# Swapping residues in a nanobody against a Rhodospirillales protein

The target was the polymerase nucleotidyl transferase domain-containing protein from Rhodospirillales.

Target sequence: MNRKQERERRRRGLVDVTVWVPAHKTEAVRRMVSRMERRQPVRRAEVLDRLRNAQEELARFGVAGLSLFGSVGRDEASPKSDIDLLVEFKPGRPSGMFELIDLKRWLEGHLGHPADIVTPTSLKPRLKGRILKEAIRIF

Starting nanobody, numbered sequentially along the chain: QVQLQESGGGLVQPGGSLRLSCAASGSIFSSLDLGWYRQAPGKQRELVAAILKGGSTKYADSVKGRFTISRDNAKNTVYLQMNSLKPEDTAVYYCTALDTRTLEQYWGQGTQVTVSS

Computed backbone of the complex, before any changes:
């Protein structure tokens, strides 16, 4: 076990708990534990890391570029903050509305927090300049 | 440019029904994929239903069997029939479209639905 990771968890007030569960329930238990942690503020650094490591999977949804903005991007998030993402698609993508729907669902499952997806063409002109200036390029 | 205008929202008692309409203009309606999202106070915006240009539909689990999405290409309108309404259905409902020719997405301004207990 990484001692740095153990110290970080203890700083957050987390403790080790060992339980026995049926093997087929393992993922359900992990999801329940993750929901308990959702009261914590969304950390910008963790969001950036998770999304950078997901580039290949996001490419399967047609994502060519991804940037973080909003309160999480400014490192000002509360536990209720949504993760605001600016998405650039490959030419010919999304292949239909179901692909957009599936992308949002996948992102929320991957991040463990609500996510809002916008595209550069969906931004109103008066907001576009501000959002593009504050956005942090993920890839 | 696609323009979307929602209507049909309002106040209704639990167990009641409402029909939302969304009129689209500024594009060839038959080439649009259309959908409804909703957002309750303090919650994320979530899918309610979608209907593709070819007629295939998708529903959120929370509304299956109660809500029906449909489209009328002659009237350039997408509908959401909402039956057996519950207080948890209270939200602002947004119409959305993806123009399958340009791959651009559009949103309406939303209409309030309130289900009083």

Every structure and binding verdict here came from computation, not measurement.

## Round 1: L52->M and T96->Y

Placed in the starting design, our first baseline, L52->M and T96->Y seemed unfavorable to predicted binding. Binder position 52 in CDR2 still rested on target F98, and position 96 in CDR3 on target M97. Nearby, binder Y37 picked up M97, while binder L103 left target G92 and R93 and took over P94 from binder L98. The bulky tyrosine may have nudged CDR3 aside.

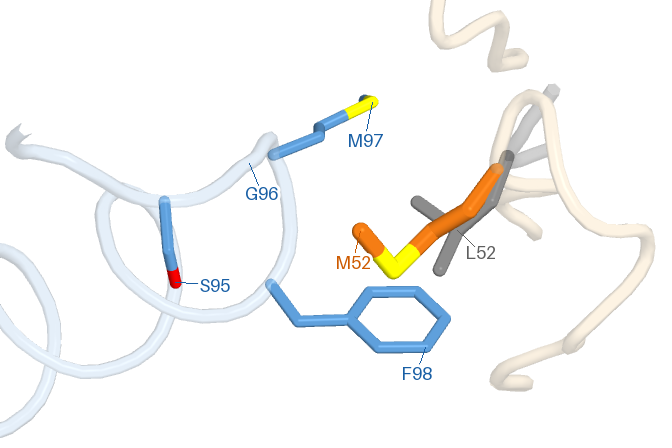
L52->M beside target S95, G96, M97 and F98, with the old side chain gray, the new one orange and the target blue. These views use one predicted model apiece and draw its polar contacts as dashes; the description keeps to bonds found in a majority of the models.

## Round 2: L34->D, G35->M, S56->A and L103->F

The computed verdict on L34->D, G35->M, S56->A and L103->F was strongly detrimental. Binder S56 had touched target F98, and L103 had touched target G92 and R93, but the variant could not be placed reliably. Position 34 usually faces a nanobody's core, so a charge there may have unsettled CDR1.

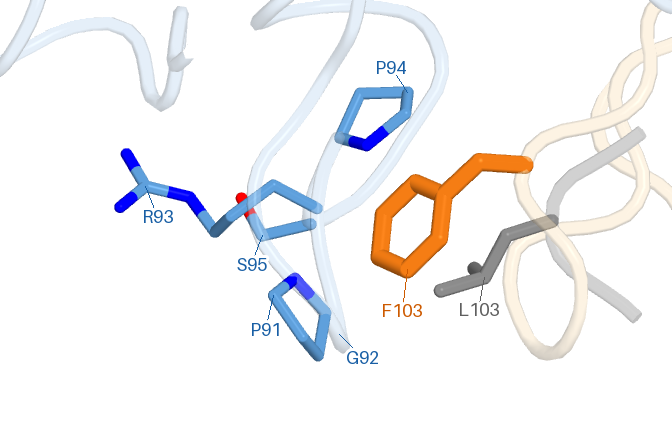
L103->F overlaid on the baseline pose, near target P91 through S95.

## Round 3: L34->I, T57->V, K58->F and T96->L

The effect of L34->I, T57->V, K58->F and T96->L on predicted binding was a large reduction, with no trustworthy pose. Binder K58 had lain against target F98 and I101 and formed a salt bridge with D102. Phenylalanine cannot supply that charge, one possible cost among four swaps.

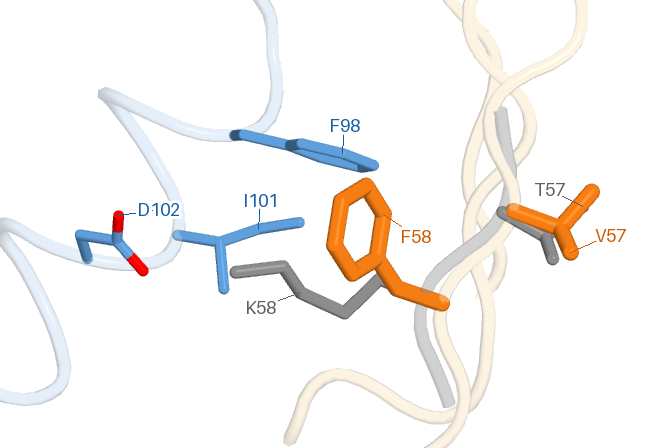
K58->F and T57->V overlaid on the baseline pose, with target F98, I101 and D102.

## Round 4: T57->R and A97->V

The T57->R and A97->V mutant was predicted to be sharply affinity-reducing, and its position on the target was uncertain. Binder T57 and A97 had only grazed target F98 and M97, respectively, so the contacts did not explain the drop.

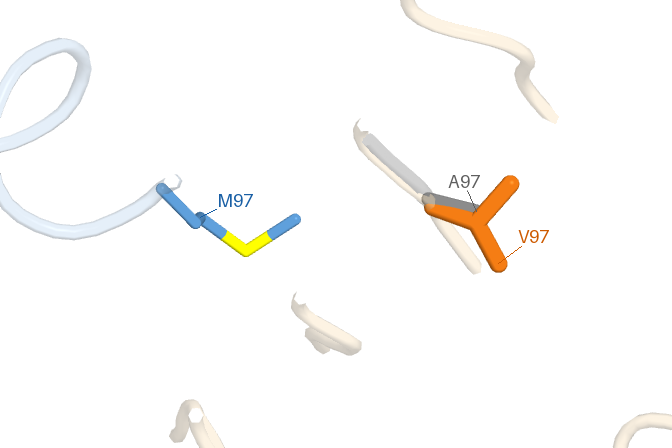
A97->V overlaid on the baseline pose, beside target M97.

## Round 5: D33->N and L34->S

Against this target, D33->N with L34->S was modelled as very unfavorable. In CDR1, D33 had packed against target M97 and hydrogen-bonded to its backbone, while L34 scarcely reached it. No dependable pose emerged, perhaps because of the lost charge at 33 or the lost hydrophobic bulk at 34.

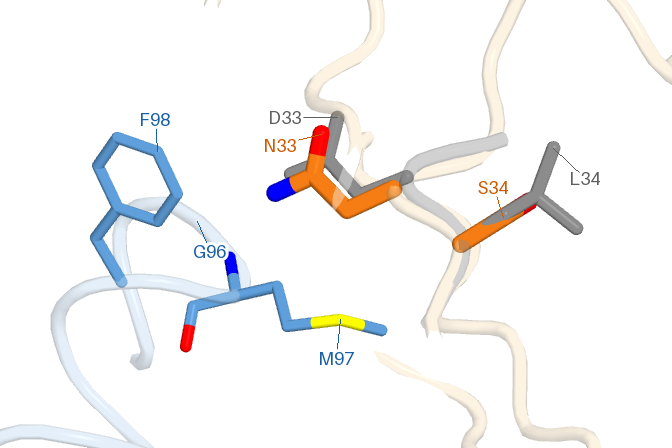
D33->N and L34->S overlaid on the baseline pose, with target G96, M97 and F98.

## Round 6: L52->N and R101->A

For predicted binding, L52->N with R101->A was beneficial, and the pair entered the baseline. The polar asparagine kept leucine's contact with target F98, while binder position 101 had no steady partner before or after. Binder A50 gained packing on F98, and Y59 a backbone hydrogen bond to target R105. These may have outweighed two lost contacts, binder Q44 with target P114 and binder L98 with target P94.

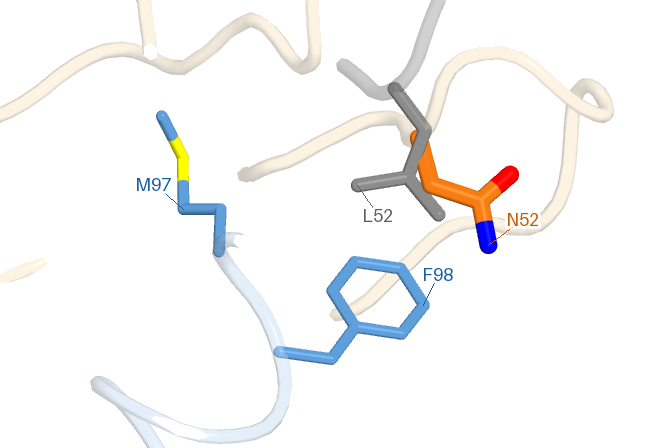
L52->N beside target M97 and F98.

## Round 7: G35->R, I51->T, K58->L and T96->M

In the new baseline, G35->R, I51->T, K58->L and T96->M appeared highly unfavorable to modelled binding, leaving no credible pose. Binder position 58 again lost the charge that paired with target D102. Larger side chains at binder positions 35 and 96 may also have crowded target M97.

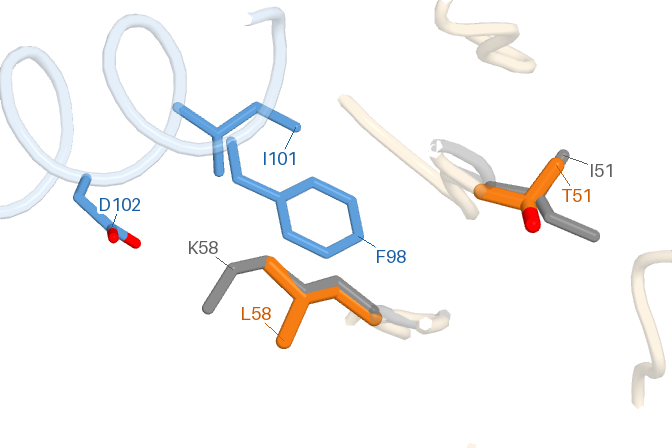
K58->L and I51->T overlaid on the baseline pose, with target F98, I101 and D102.

## Round 8: T96->S and L103->E

The prediction for T96->S with L103->E came back beneficial, and both were carried forward. The smaller serine eased away from target M97, while glutamate replaced leucine's packing on target G92 with a hydrogen bond to its backbone. Exposed backbone is a natural partner for a polar side chain.

The pose shifted too. Binder D33 stopped packing on M97, but in the framework, K43 formed a salt bridge with target D82 and Q44 settled against target F69 and V118. That added framework contact may explain the gain.

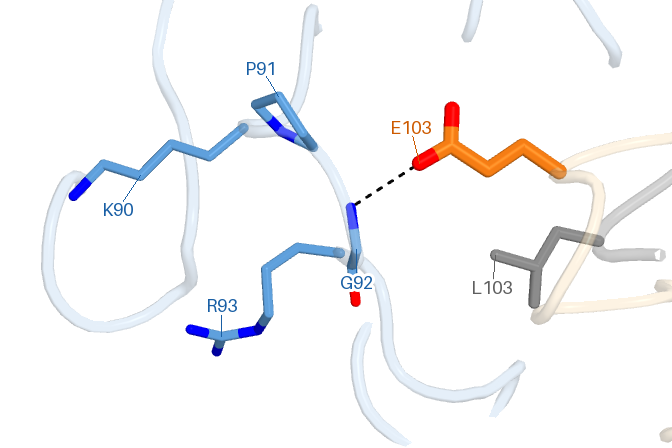
L103->E near target K90 through R93, with the old binder overlaid on the new pose.

## Round 9: N52->V and T57->R

Judged against the baseline, N52->V with T57->R brought a steep reduction in predicted binding. Valine still lay against target F98, and arginine, like threonine, only brushed it. These unchanged contacts offered no explanation.

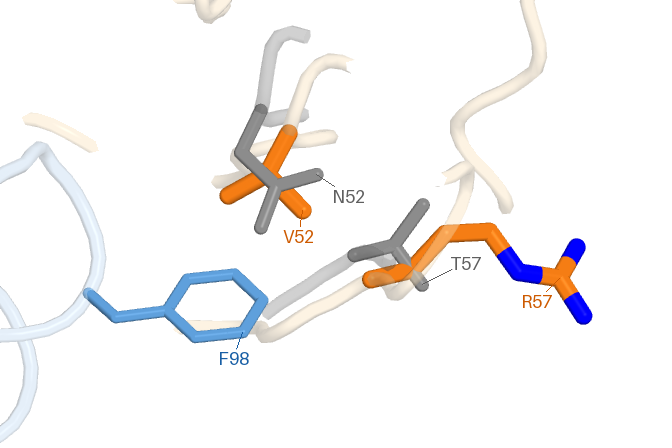
N52->V and T57->R beside target F98.

## Round 10: T57->R and E104->Q

The T57->R and E104->Q mutant was classed as roughly affinity-neutral in the prediction, so the baseline stood. Binder position 57 stayed at the fringe of target F98, and 104 had no steady partner either way. With arginine apparently tolerated here, N52->V became the likelier cause of the previous drop.

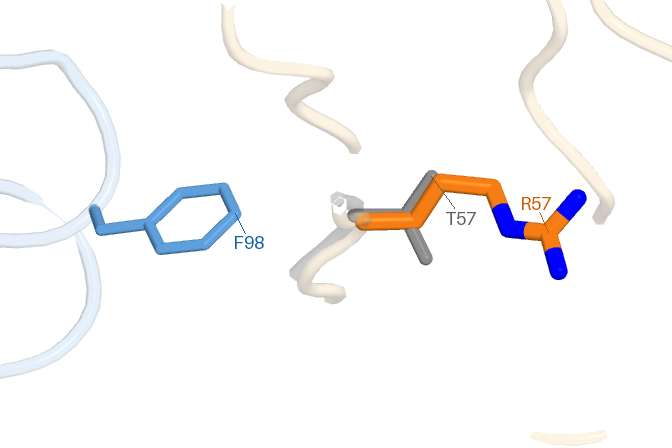
T57->R beside target F98.

## Round 11: L34->W and Y59->I

L34->W with Y59->I was computed to be unfavorable against the target. Tryptophan hardly reached target M97 despite its size, and isoleucine lost Y59's backbone hydrogen bond to target R105. The binder shifted, gaining packing on target M97, P114 and G92 but giving up the framework contacts with D82, F69 and V118, apparently a poor trade.

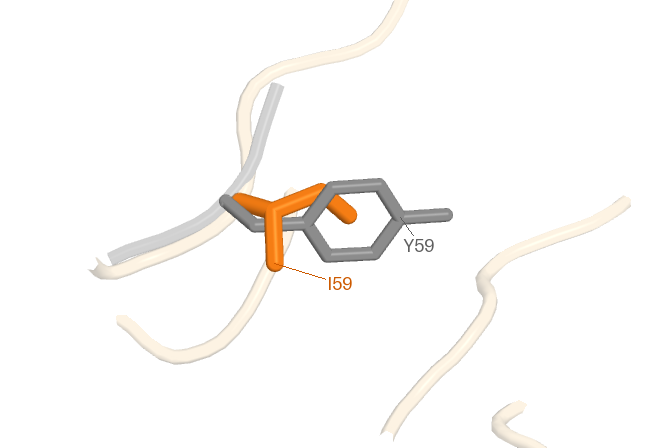
Y59->I, with the old binder overlaid on the new pose and no target residue close enough to draw.

## Round 12: G35->R, A50->Q, S96->T and L98->A

For modelled binding, G35->R, A50->Q, S96->T and L98->A were detrimental. The binder took a different pose, in which all four new residues touched target F98 and R35 formed a salt bridge with target D102. Binder position 50 lost target M97, and 98 lost target G96. The attractive new contacts apparently did not repay the rearrangement.

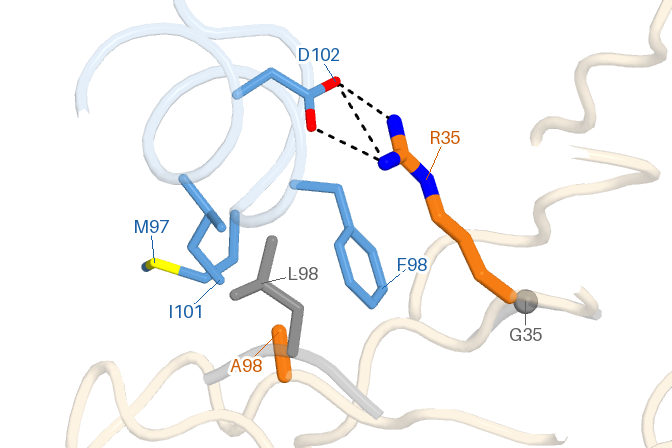
L98->A and G35->R near target M97, F98, I101 and D102, with the old binder overlaid on the new pose.

## Round 13: N52->Q, S96->G, L98->T and E103->S

Together, N52->Q, S96->G, L98->T and E103->S looked very unfavorable to predicted binding. Contacts at binder positions 52 and 96 changed little, and S103 hydrogen-bonded to the target backbone at G92, R93 and P94. However, the shorter T98 lost target M97. Although binder D33 regained M97 as the pose shifted, the K43 and Q44 contacts disappeared, which may have added to the cost.

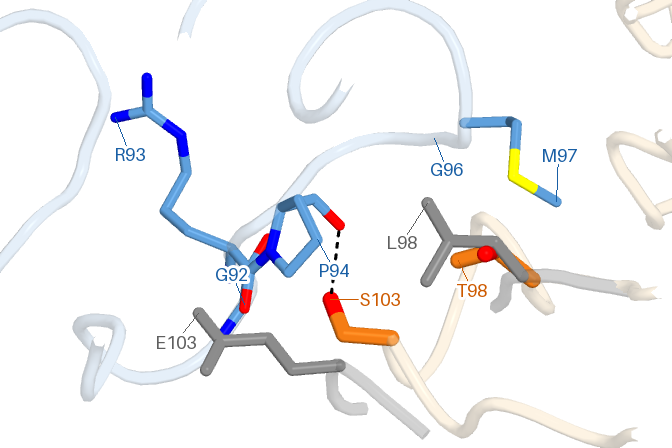
E103->S and L98->T near target G92, R93, P94, G96 and M97, with the old binder overlaid on the new pose.

## Round 14: Y59->F and S96->E

The modelled verdict on Y59->F with S96->E was detrimental. Phenylalanine lost the hydrogen bond to target R105, and the longer glutamate pressed against target M97, possibly prompting the accompanying shift in pose. Binder Q44 traded target F69 and V118 for a hydrogen bond to D116, and binder K43 lost its salt bridge.

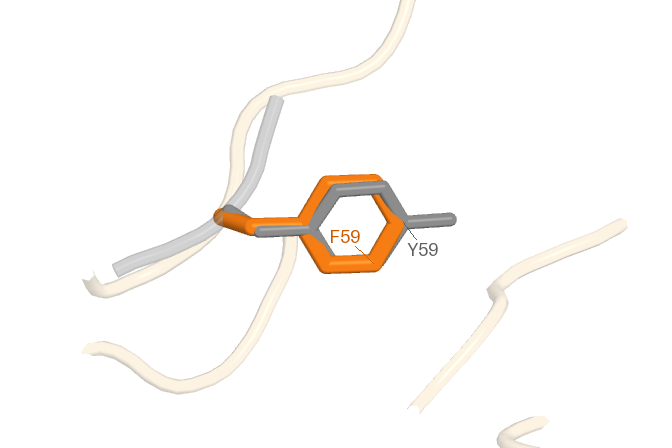
Y59->F, with the old binder overlaid on the new pose and no target residue within drawing range.

## Round 15: D33->N and S96->G

The expected effect of D33->N with S96->G was a large reduction in binding, with no reliable pose. Binder D33 had only skimmed target S95 through M97, and S96 had barely met M97. Both variants carrying D33->N had now fared badly, hinting that aspartate mattered beyond its contacts, though neither isolated it.

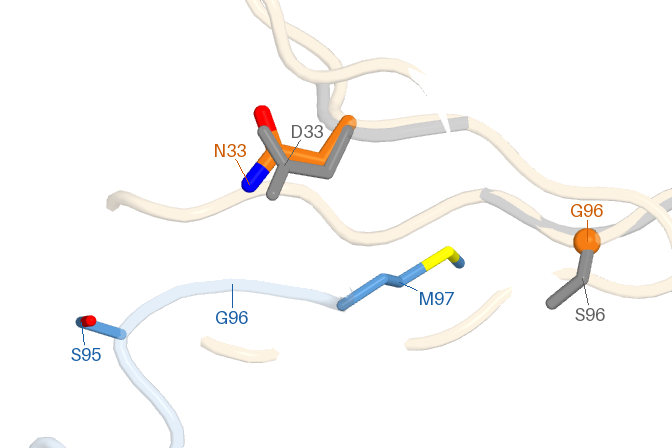
D33->N and S96->G overlaid on the baseline pose, with target S95, G96 and M97.

## Round 16: L34->R and I51->R

The L34->R and I51->R mutant was predicted to be strongly affinity-reducing. Like the residues they replaced, the arginines made only glancing contact with target M97 and F98. Both positions normally point inward, so charge may have strained the fold. The pose shifted, binder Q44 left target F69 and V118 to hydrogen-bond with K104 and the A115 backbone, and binder K43 lost target D82.

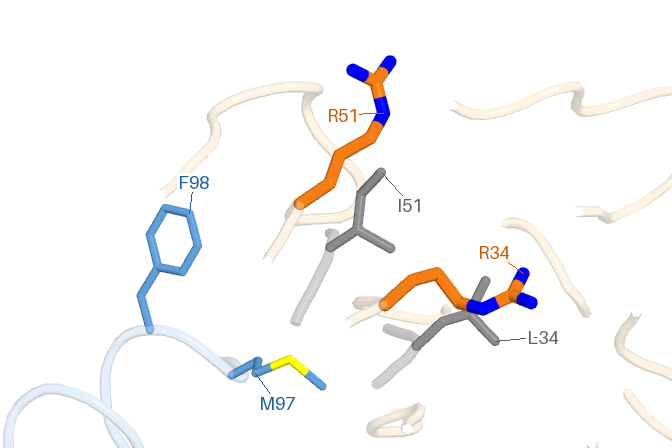
L34->R and I51->R beside target M97 and F98.

## Round 17: G54->D, T57->R, Y59->V and A97->V

Against the target, G54->D, T57->R, Y59->V and A97->V were modelled as favorable, and all four were kept. Binder D54 had no steady partner, while R57 and V97 remained peripheral. V59 gave up the hydrogen bond to target R105, but binder D61 now packed against that arginine, possibly compensating. Binder L98 lost target G96.

No single swap could be credited. T57->R and A97->V had fared badly together in round 4, suggesting that their effect depended on the surrounding sequence.

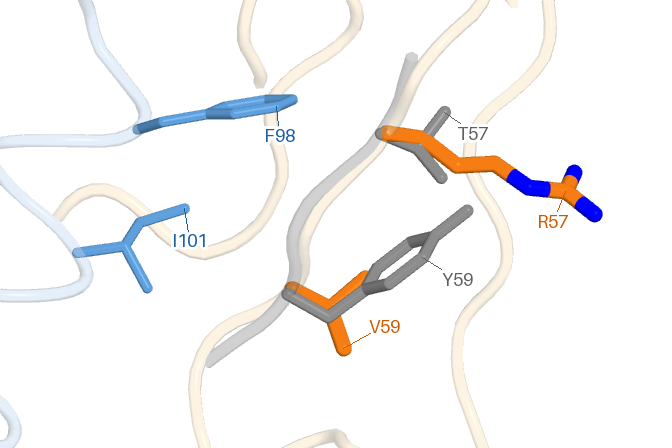
Y59->V and T57->R beside target F98 and I101.

## What this target wants from a binder

The round 17 design was the best overall, with predicted binding far better than the start and a confidently modelled interface. It carried L52->N, G54->D, T57->R, Y59->V, T96->S, A97->V, R101->A and L103->E.

Final sequence: QVQLQESGGGLVQPGGSLRLSCAASGSIFSSLDLGWYRQAPGKQRELVAAINKDGSRKVADSVKGRFTISRDNAKNTVYLQMNSLKPEDTAVYYCSVLDTATEEQYWGQGTQVTVSS

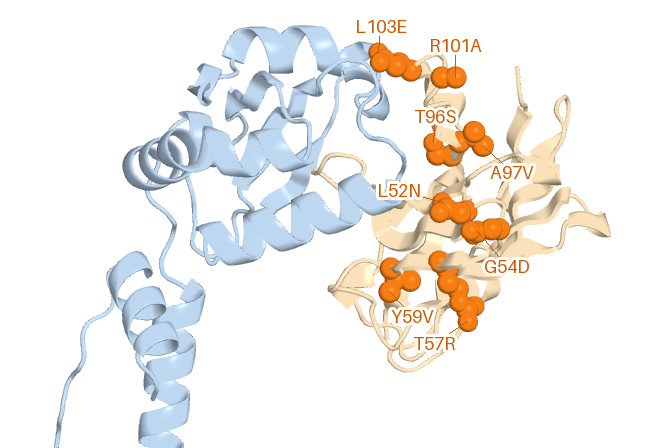
The final complex, with the target pale blue, the binder pale orange and side chains that differ from the start as orange spheres.

The predictions favored covering the target's hydrophobic M97, F98, L100 and I101 with nonpolar binder residues L47, A50 and L98, edged by the compact, polar N52 and S56. Around that patch they favored complementary charges, pairing binder K58, D61, E46 and K43 with target D102, R105, K104 and D82, respectively.

The framework carried much of the final interface. Binder Q44 lay against target F69 and V118, while Q39, R45, Y94 and W107, joined by CDR3's Q105, hydrogen-bonded to the target's T121, S122 and K124 patch. These positions were never swapped, so their preferences remained untested. Elsewhere in CDR3, the predictions favored a small serine at 96 together with glutamate at 103.

They disfavored variants that replaced binder D33, L34, G35 or K58, shortened L98, put a large side chain at 96 or a polar one at 51, or lost the K43 and Q44 contacts. Because every swap came with others, these are best read as patterns to avoid, with the blame for any one residue uncertain.